The target is the cytotoxic translational repressor of a toxin-antitoxin stability system from Opitutae.

Target sequence: MESENAQTLSRRARGLYQVTFSDHSMRELNKLPVENQLDLVDKISNVTPAQLSEPDEAIGRFHREGITYYRVRAGDFRCYFEIKGDTLYAHYILHKNSLTDFIYRNKLPVTTETMVEQHKSFWKYLETLKKNDPS

Starting nanobody, numbered sequentially along the chain: QVQLVESGGGLVQAGGSLRLSCAASGFVSSIIMMNWFRRAPGKEREFVAAIRWSGGETFYTDSVQGRFTISRDHAKNTVSLQMNSLRPEDTAVYYCAALSQLGFYIHPYWGQGTRVTVSA

In silico complex, binder last:
Amino acid sequence: MESENAQTLSRRARGLYQVTFSDHSMRELNKLPVENQLDLVDKISNVTPAQLSEPDEAIGRFHREGITYYRVRAGDFRCYFEIKGDTLYAHYILHKNSLTDFIYRNKLPVTTETMVEQHKSFWKYLETLKKNDPS
Amino acid sequence: QVQLVESGGGLVQAGGSLRLSCAASGFVSSIIMMNWFRRAPGKEREFVAAIRWSGGETFYTDSVQGRFTISRDHAKNTVSLQMNSLRPEDTAVYYCAALSQLGFYIHPYWGQGTRVTVSA
């Protein structure tokens, strides 16, 4: 089998992160419609350090309890991830409707996705999704 | 590493057929899904078809259902797309793509693309 080191060295030489998925985000990826899975992985795999240092609409950046989180959009889906050295670690994958449902259920005023993503209660909600995974 | 090479593109009249092929080489044992995507001029790429490598389950976008057939050949590590009843709207560069998984590592691989032009 090809080793992790060989793949890591190839991507590092090209200035790309090694992409990994948590148990939770792996399960969410596998639930996506097949047509969306490769597109999402491709979008995450092409994230560069330059993009992460320059905030824009494509890549959100959020600081929470000493950790910097990022979000990339892939069509109707959002992936929330962290950078650990040369590794991109995907934590959560959501459909945009989950953000809309969060706004509605929490009776928030008319709000952008970015404003929702800055609420502590939204990040608590994301953590409950991980806790509800099968053990 | 996985390398993908497409072939079979060309010019065809509406109503005609083409067969695209994609050969995979390198670390092919990590491939779990093979896909065809396409990109028309000025548009974003779109999903066309996919096949699960081990089980053979197939998936198609609505606009090609019944006209296109994706298939695989394990011995040659190839995936093919038989395109029948072609329409001018099918004109695009067609890309072969593989979804590779090794443990928790998931990576895409793309071919260079093959151009399909369907004339009225």

All structures and binding effects here are computed estimates that have not been tested by experiment.

## Mutant 1: L99V

L99, in the binder's CDR3 loop, rests against target V41. What happens if it is shortened to valine?

The mutant is far inferior by the score to the starting design, which remains the baseline. No reliable binding arrangement is predicted. Valine is also hydrophobic, but it branches closer to the backbone and may fail to reach V41.

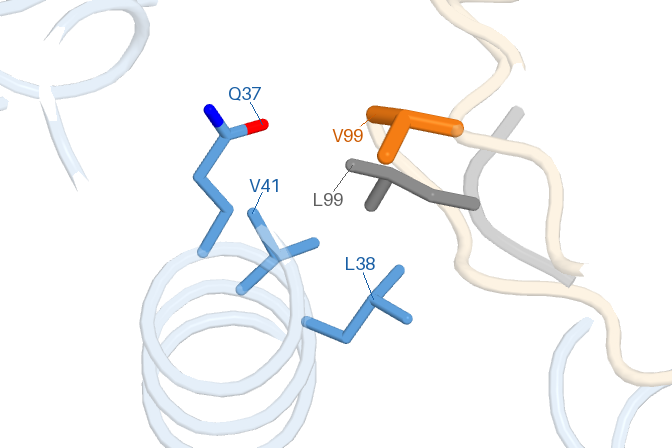
L99V is shown with the old side chain in gray, the new one in orange and target Q37, L38 and V41 in blue. Throughout, dashed lines are the polar contacts of just the one model drawn; the description keeps to bonds found in a majority of the models.

## Mutant 2: L99Y

How does the same contact with target V41 respond when binder L99 becomes a larger tyrosine?

By the score, this is far inferior to the baseline, so L99 stays. The binder's placement is again uncertain. With both a smaller and a larger residue faring poorly, the site probably depends on leucine's particular size and shape.

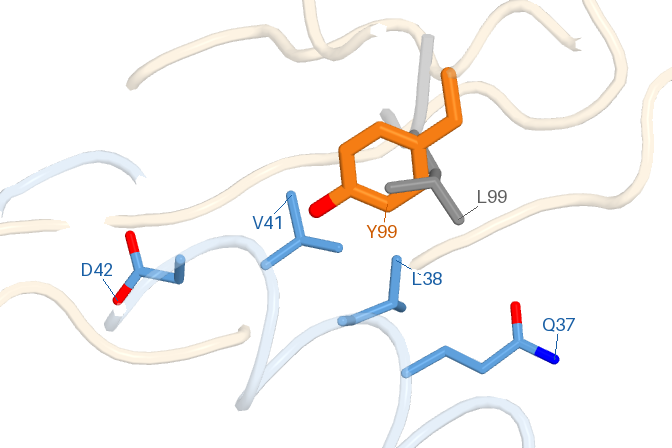
L99Y is shown with target Q37, L38, V41 and D42.

## Mutant 3: Q101W

Q101 in CDR3 only grazes target M26. What does a tryptophan do here?

It leaves the design far inferior by the score, and Q101 is kept. There is no dependable model of the new contacts. The rigid double ring may need more room than this lightly touching position offers.

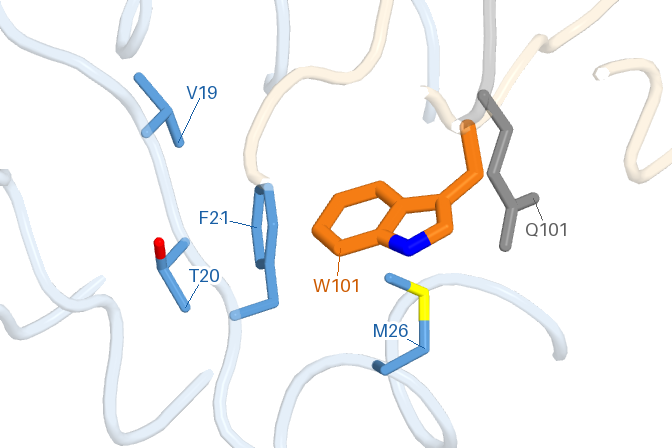
Q101W appears with target V19, T20, F21 and M26.

## Mutant 4: Y105G

Y105 in CDR3 lies against target E4, Q18 and T20. What follows if glycine removes its side chain?

The score rates this mutant far inferior, and the baseline holds. The complex cannot be modeled with confidence. Glycine offers no side-chain contacts and frees the backbone, so it may also loosen the neighboring stretch of CDR3.

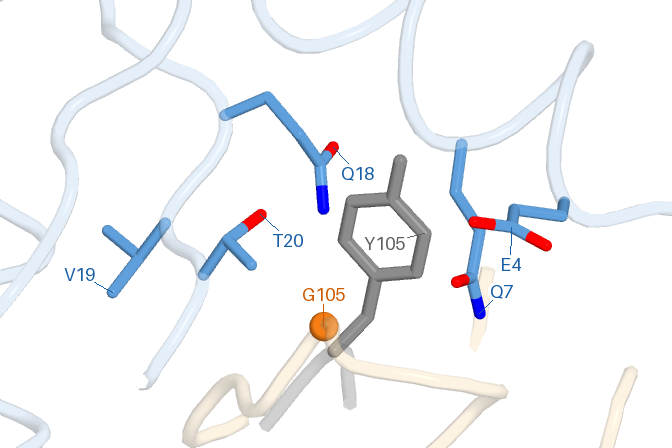
Y105G is drawn with target E4, Q7, Q18, V19 and T20.

## Mutant 5: H107N

H107 in CDR3 touches target R11. How does asparagine compare?

It is superior by the score, and H107N enters the baseline. N107 makes a hydrogen bond to target Q18 in place of the R11 contact. Elsewhere, binder Q1 settles against target E2, and binder R45 is no longer close to the like-charged target K43. The compact amide probably suits this polar patch, though those distant shifts may contribute.

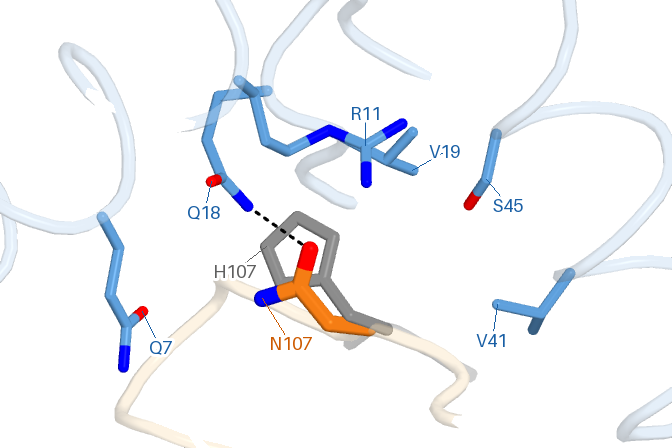
H107N is shown among target Q7, R11, Q18, V19, V41 and S45.

## Mutant 6: P108H

P108 in CDR3 sits against target V41, D42 and S45. What is the effect of histidine there?

The result is inferior by the score, so proline stays. H108 touches target V41 and D42 but not S45. Target L38 trades contacts with binder A97 and W110 for ones with M33 and F47, and binder Q1 fits less closely against target E2. Proline's rigid ring may hold the loop in a shape that suits the surrounding packing.

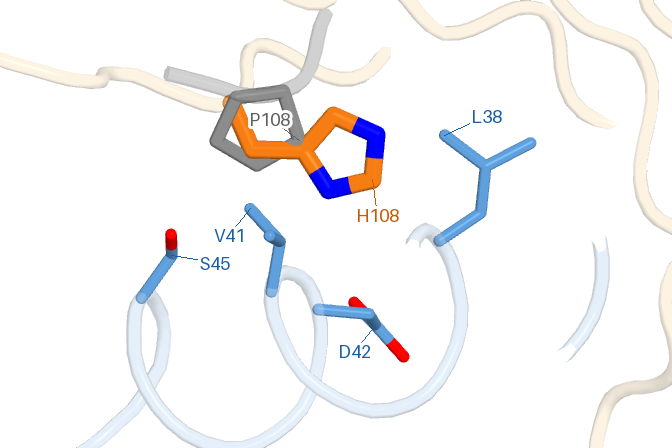
P108H appears with target L38, V41, D42 and S45.

## Mutant 7: F59I

F59 in the binder's CDR2 contacts target V34. What if isoleucine replaces the aromatic ring?

This mutant is far inferior by the score and is set aside. Its position on the target is unreliable. A flat ring may cover V34 in a way that a smaller, branched side chain cannot.

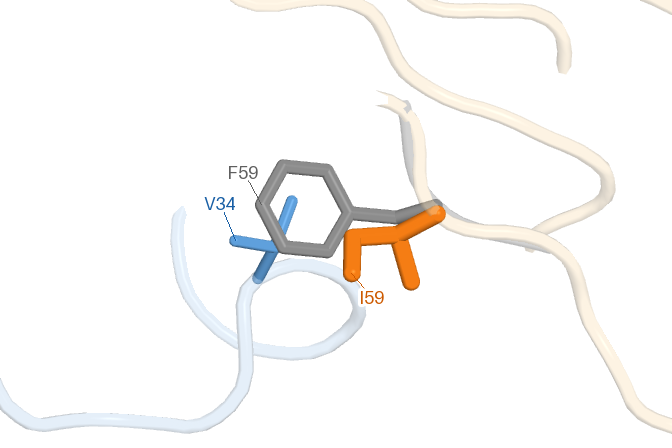
F59I, overlaid on the earlier design's pose, is shown with target V34.

## Mutant 8: N35I

N35 in the binder's CDR1 is a polar residue touching the hydrophobic target L38. How does isoleucine fare in its place?

By the score it is far inferior, and N35 remains. No trustworthy complex emerges to explain why. Asparagine may support the nanobody's own structure through its amide, or isoleucine's branch near the backbone may fit poorly.

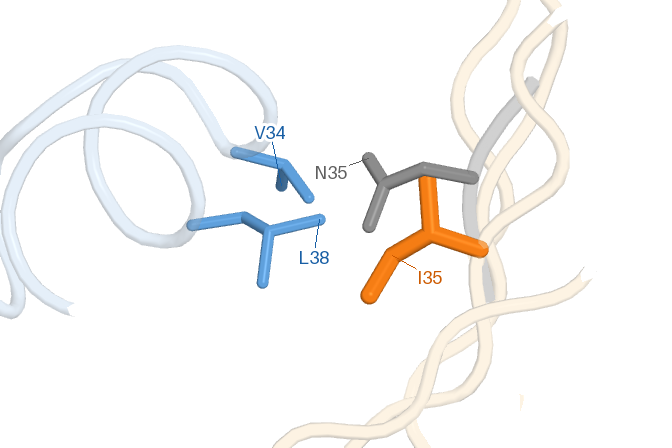
N35I is drawn with target V34 and L38.

## Mutant 9: N107R

Binder N107 forms a hydrogen bond with target Q18. What comes of changing it to arginine?

The design becomes far inferior by the score, so N107 is retained. The prediction gives no clear placement for the binder. A long, positive side chain could crowd the site or repel target R11, which the earlier histidine touched.

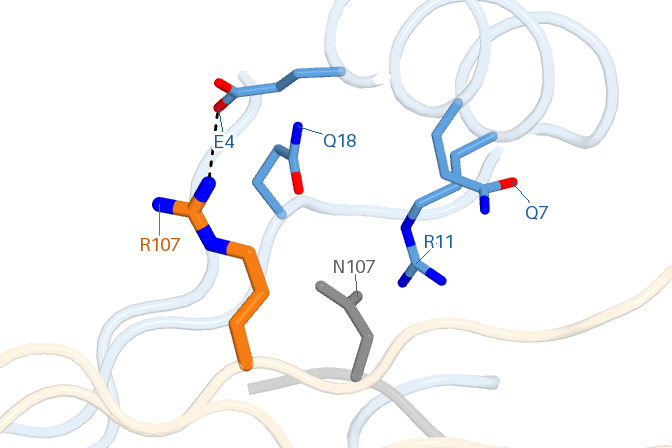
N107R is shown with target E4, Q7, R11 and Q18.

## Mutant 10: N35V

What happens when binder N35, next to target L38, becomes valine, which is one carbon smaller than isoleucine?

Valine is also far inferior by the score, leaving the baseline unchanged. V35 still touches target L38, which gains a contact with binder M33 but loses one with A97. Binder Q1 loses its hydrogen bonds to target E2 and S10. Both mutations at position 35 swap an amide for a branched hydrocarbon, suggesting that asparagine's polarity or shape matters more than matching a hydrophobic neighbor.

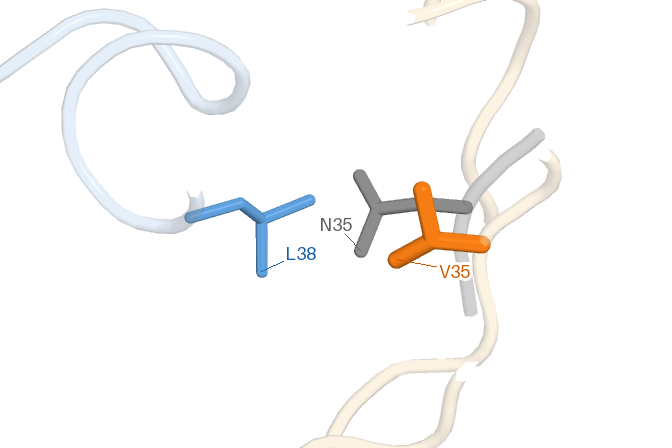
N35V appears with target L38.

## Mutant 11: Y105N

Binder Y105 still lies along target E4, Q18 and T20. How does the design respond to asparagine here?

The mutant is superior by the score, and Y105N joins H107N in the baseline. N105 keeps the Q18 contact and forms a hydrogen bond to target T20, while binder F104 gains packing against target F21. Given the glycine result, the benefit probably comes from a well-placed polar group and not simply from reduced bulk.

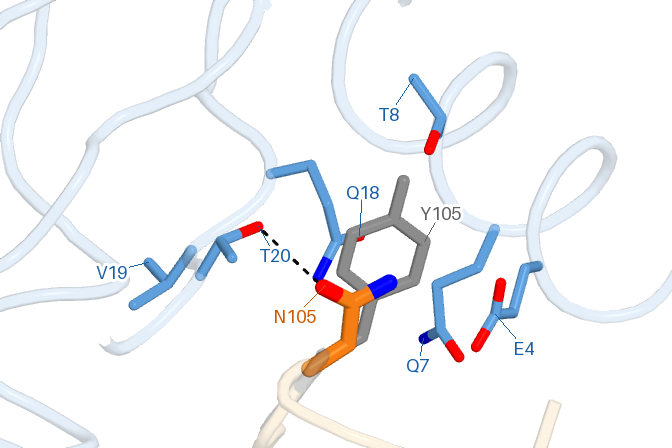
Y105N is drawn among target E4, Q7, T8, Q18, V19 and T20.

## Mutant 12: F27T

F27 in the binder's CDR1 leans on target M1. What does a small, polar threonine change?

It is inferior by the score, and F27 stays. T27 has no consistent contact with the target, and binder L102 loses its contact with target E4. Threonine is probably too short to reach the target's N-terminus.

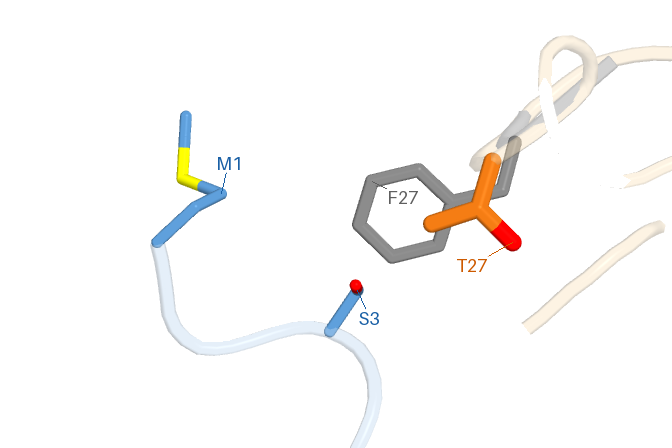
F27T is shown with target M1 and S3.

## Mutant 13: I106V

I106 in CDR3 nestles among the hydrophobic target residues F21, M26 and V41. What results from trimming it to valine?

The score rates the mutant superior, so I106V is carried forward. V106 keeps those contacts and adds a backbone-to-backbone hydrogen bond with target V19. Binder N105 also gains a hydrogen bond to the backbone of target E4. Removing one carbon may let the loop sit closer to the target's strand while still covering the hydrophobic patch.

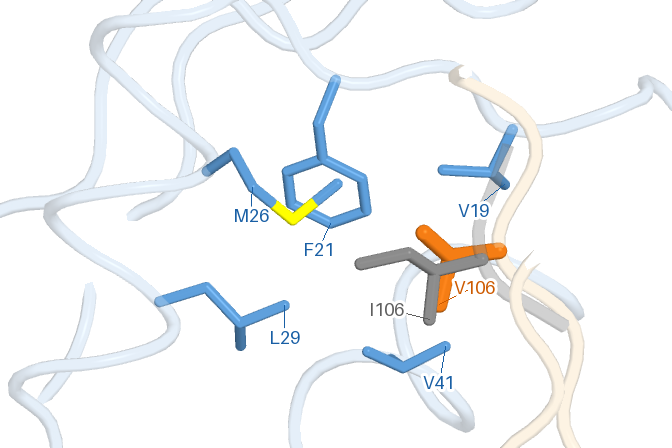
I106V appears with target V19, F21, M26, L29 and V41.

## Mutant 14: F27V

In this baseline, binder F27 touches target M1 and E2. How does valine, small but hydrophobic, compare?

By the score the mutant is inferior, and it is not adopted. V27 makes no lasting target contact. Binder Q1 loses its hydrogen bonds to target E2 and S10, and binder F37 loses contact with target D39. Since valine and threonine both fall short, the reach of the ring seems to matter more than hydrophobicity alone.

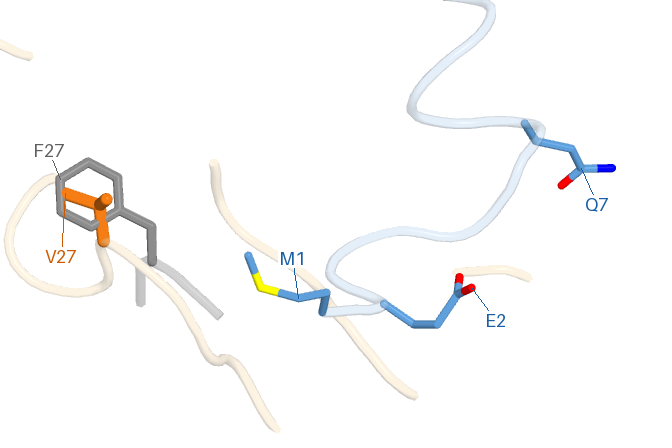
F27V is drawn with target M1, E2 and Q7.

## Mutant 15: N105Q

Binder N105 now touches target E4 and Q18, with hydrogen bonds to Q7, T20 and the E4 backbone. What if glutamine lengthens it by one carbon?

The two designs are about level by the score, and N105 stays. Q105 keeps most of these interactions but bonds to target T8 instead of T20, while binder L102 loses contact with target Q7. This polar patch appears to offer partners for an amide at either length.

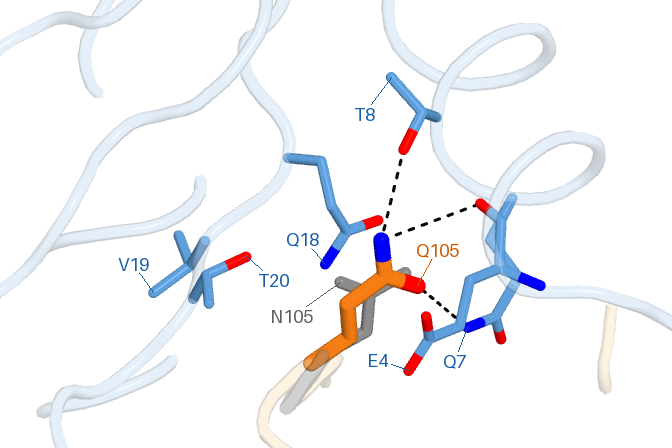
N105Q is shown among target E4, Q7, T8, Q18, V19 and T20.

## Mutant 16: F104W

F104 in CDR3 uses its backbone to form hydrogen bonds with target E4 and the backbone of target F21. What is the effect of enlarging its ring to tryptophan?

The score is essentially unchanged, so the baseline keeps F104. W104 preserves these bonds, although binder F37 loses contact with target D39. The swap is probably tolerated because the interactions here run through the main chain.

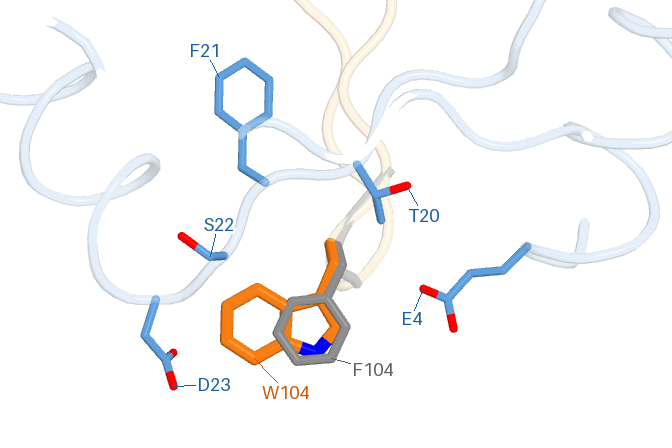
F104W appears with target E4, T20, F21, S22 and D23.

## The resulting design

The best design of the series carries H107N, Y105N and I106V. It is far superior to the start by the score, and its interface is predicted with confidence.

Final sequence: QVQLVESGGGLVQAGGSLRLSCAASGFVSSIIMMNWFRRAPGKEREFVAAIRWSGGETFYTDSVQGRFTISRDHAKNTVSLQMNSLRPEDTAVYYCAALSQLGFNVNPYWGQGTRVTVSA

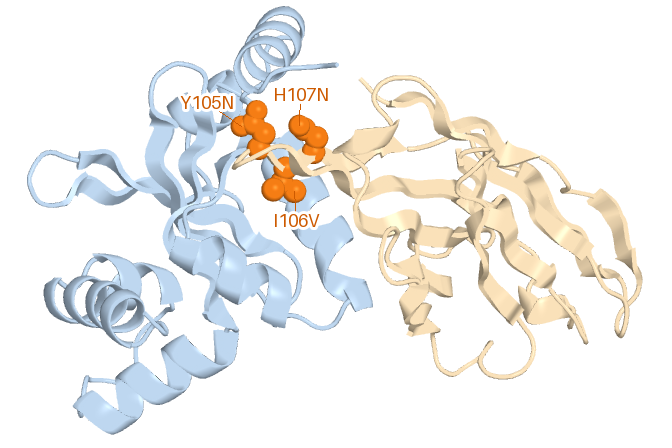
The whole final complex is shown with the target in pale blue, the binder in pale orange and the side chains that differ from the start as orange spheres.

## What this target wants from a binder

The predictions favor a CDR3 that pairs its backbone with the target's strand, binder F104 with target F21 and binder V106 with target V19. Position 106 does better with valine than isoleucine against target F21, M26 and V41, while position 104 accepts either phenylalanine or tryptophan. Amides are favored toward the polar patch around target Q7, Q18 and T20: asparagine or glutamine at binder position 105, and asparagine at 107.

Along the target helix bearing V34, L38, V41 and D42, the models favor keeping binder N35, F59, L99 and P108. The binder's framework adds packing from F37, F47 and W110, and salt bridges from R45 to target D39 and D42, though no mutant tests these. At the target's N-terminus, the large ring of binder F27 is preferred to a short side chain.

The changes to avoid, because they are predicted to weaken binding, include branched hydrophobic residues at binder positions 35 and 59, resizing L99, glycine at 105, and bulkier residues at 101, 107 or 108. At this interface, precise fit and well-placed hydrogen bonds appear to count for more than added size or hydrophobicity.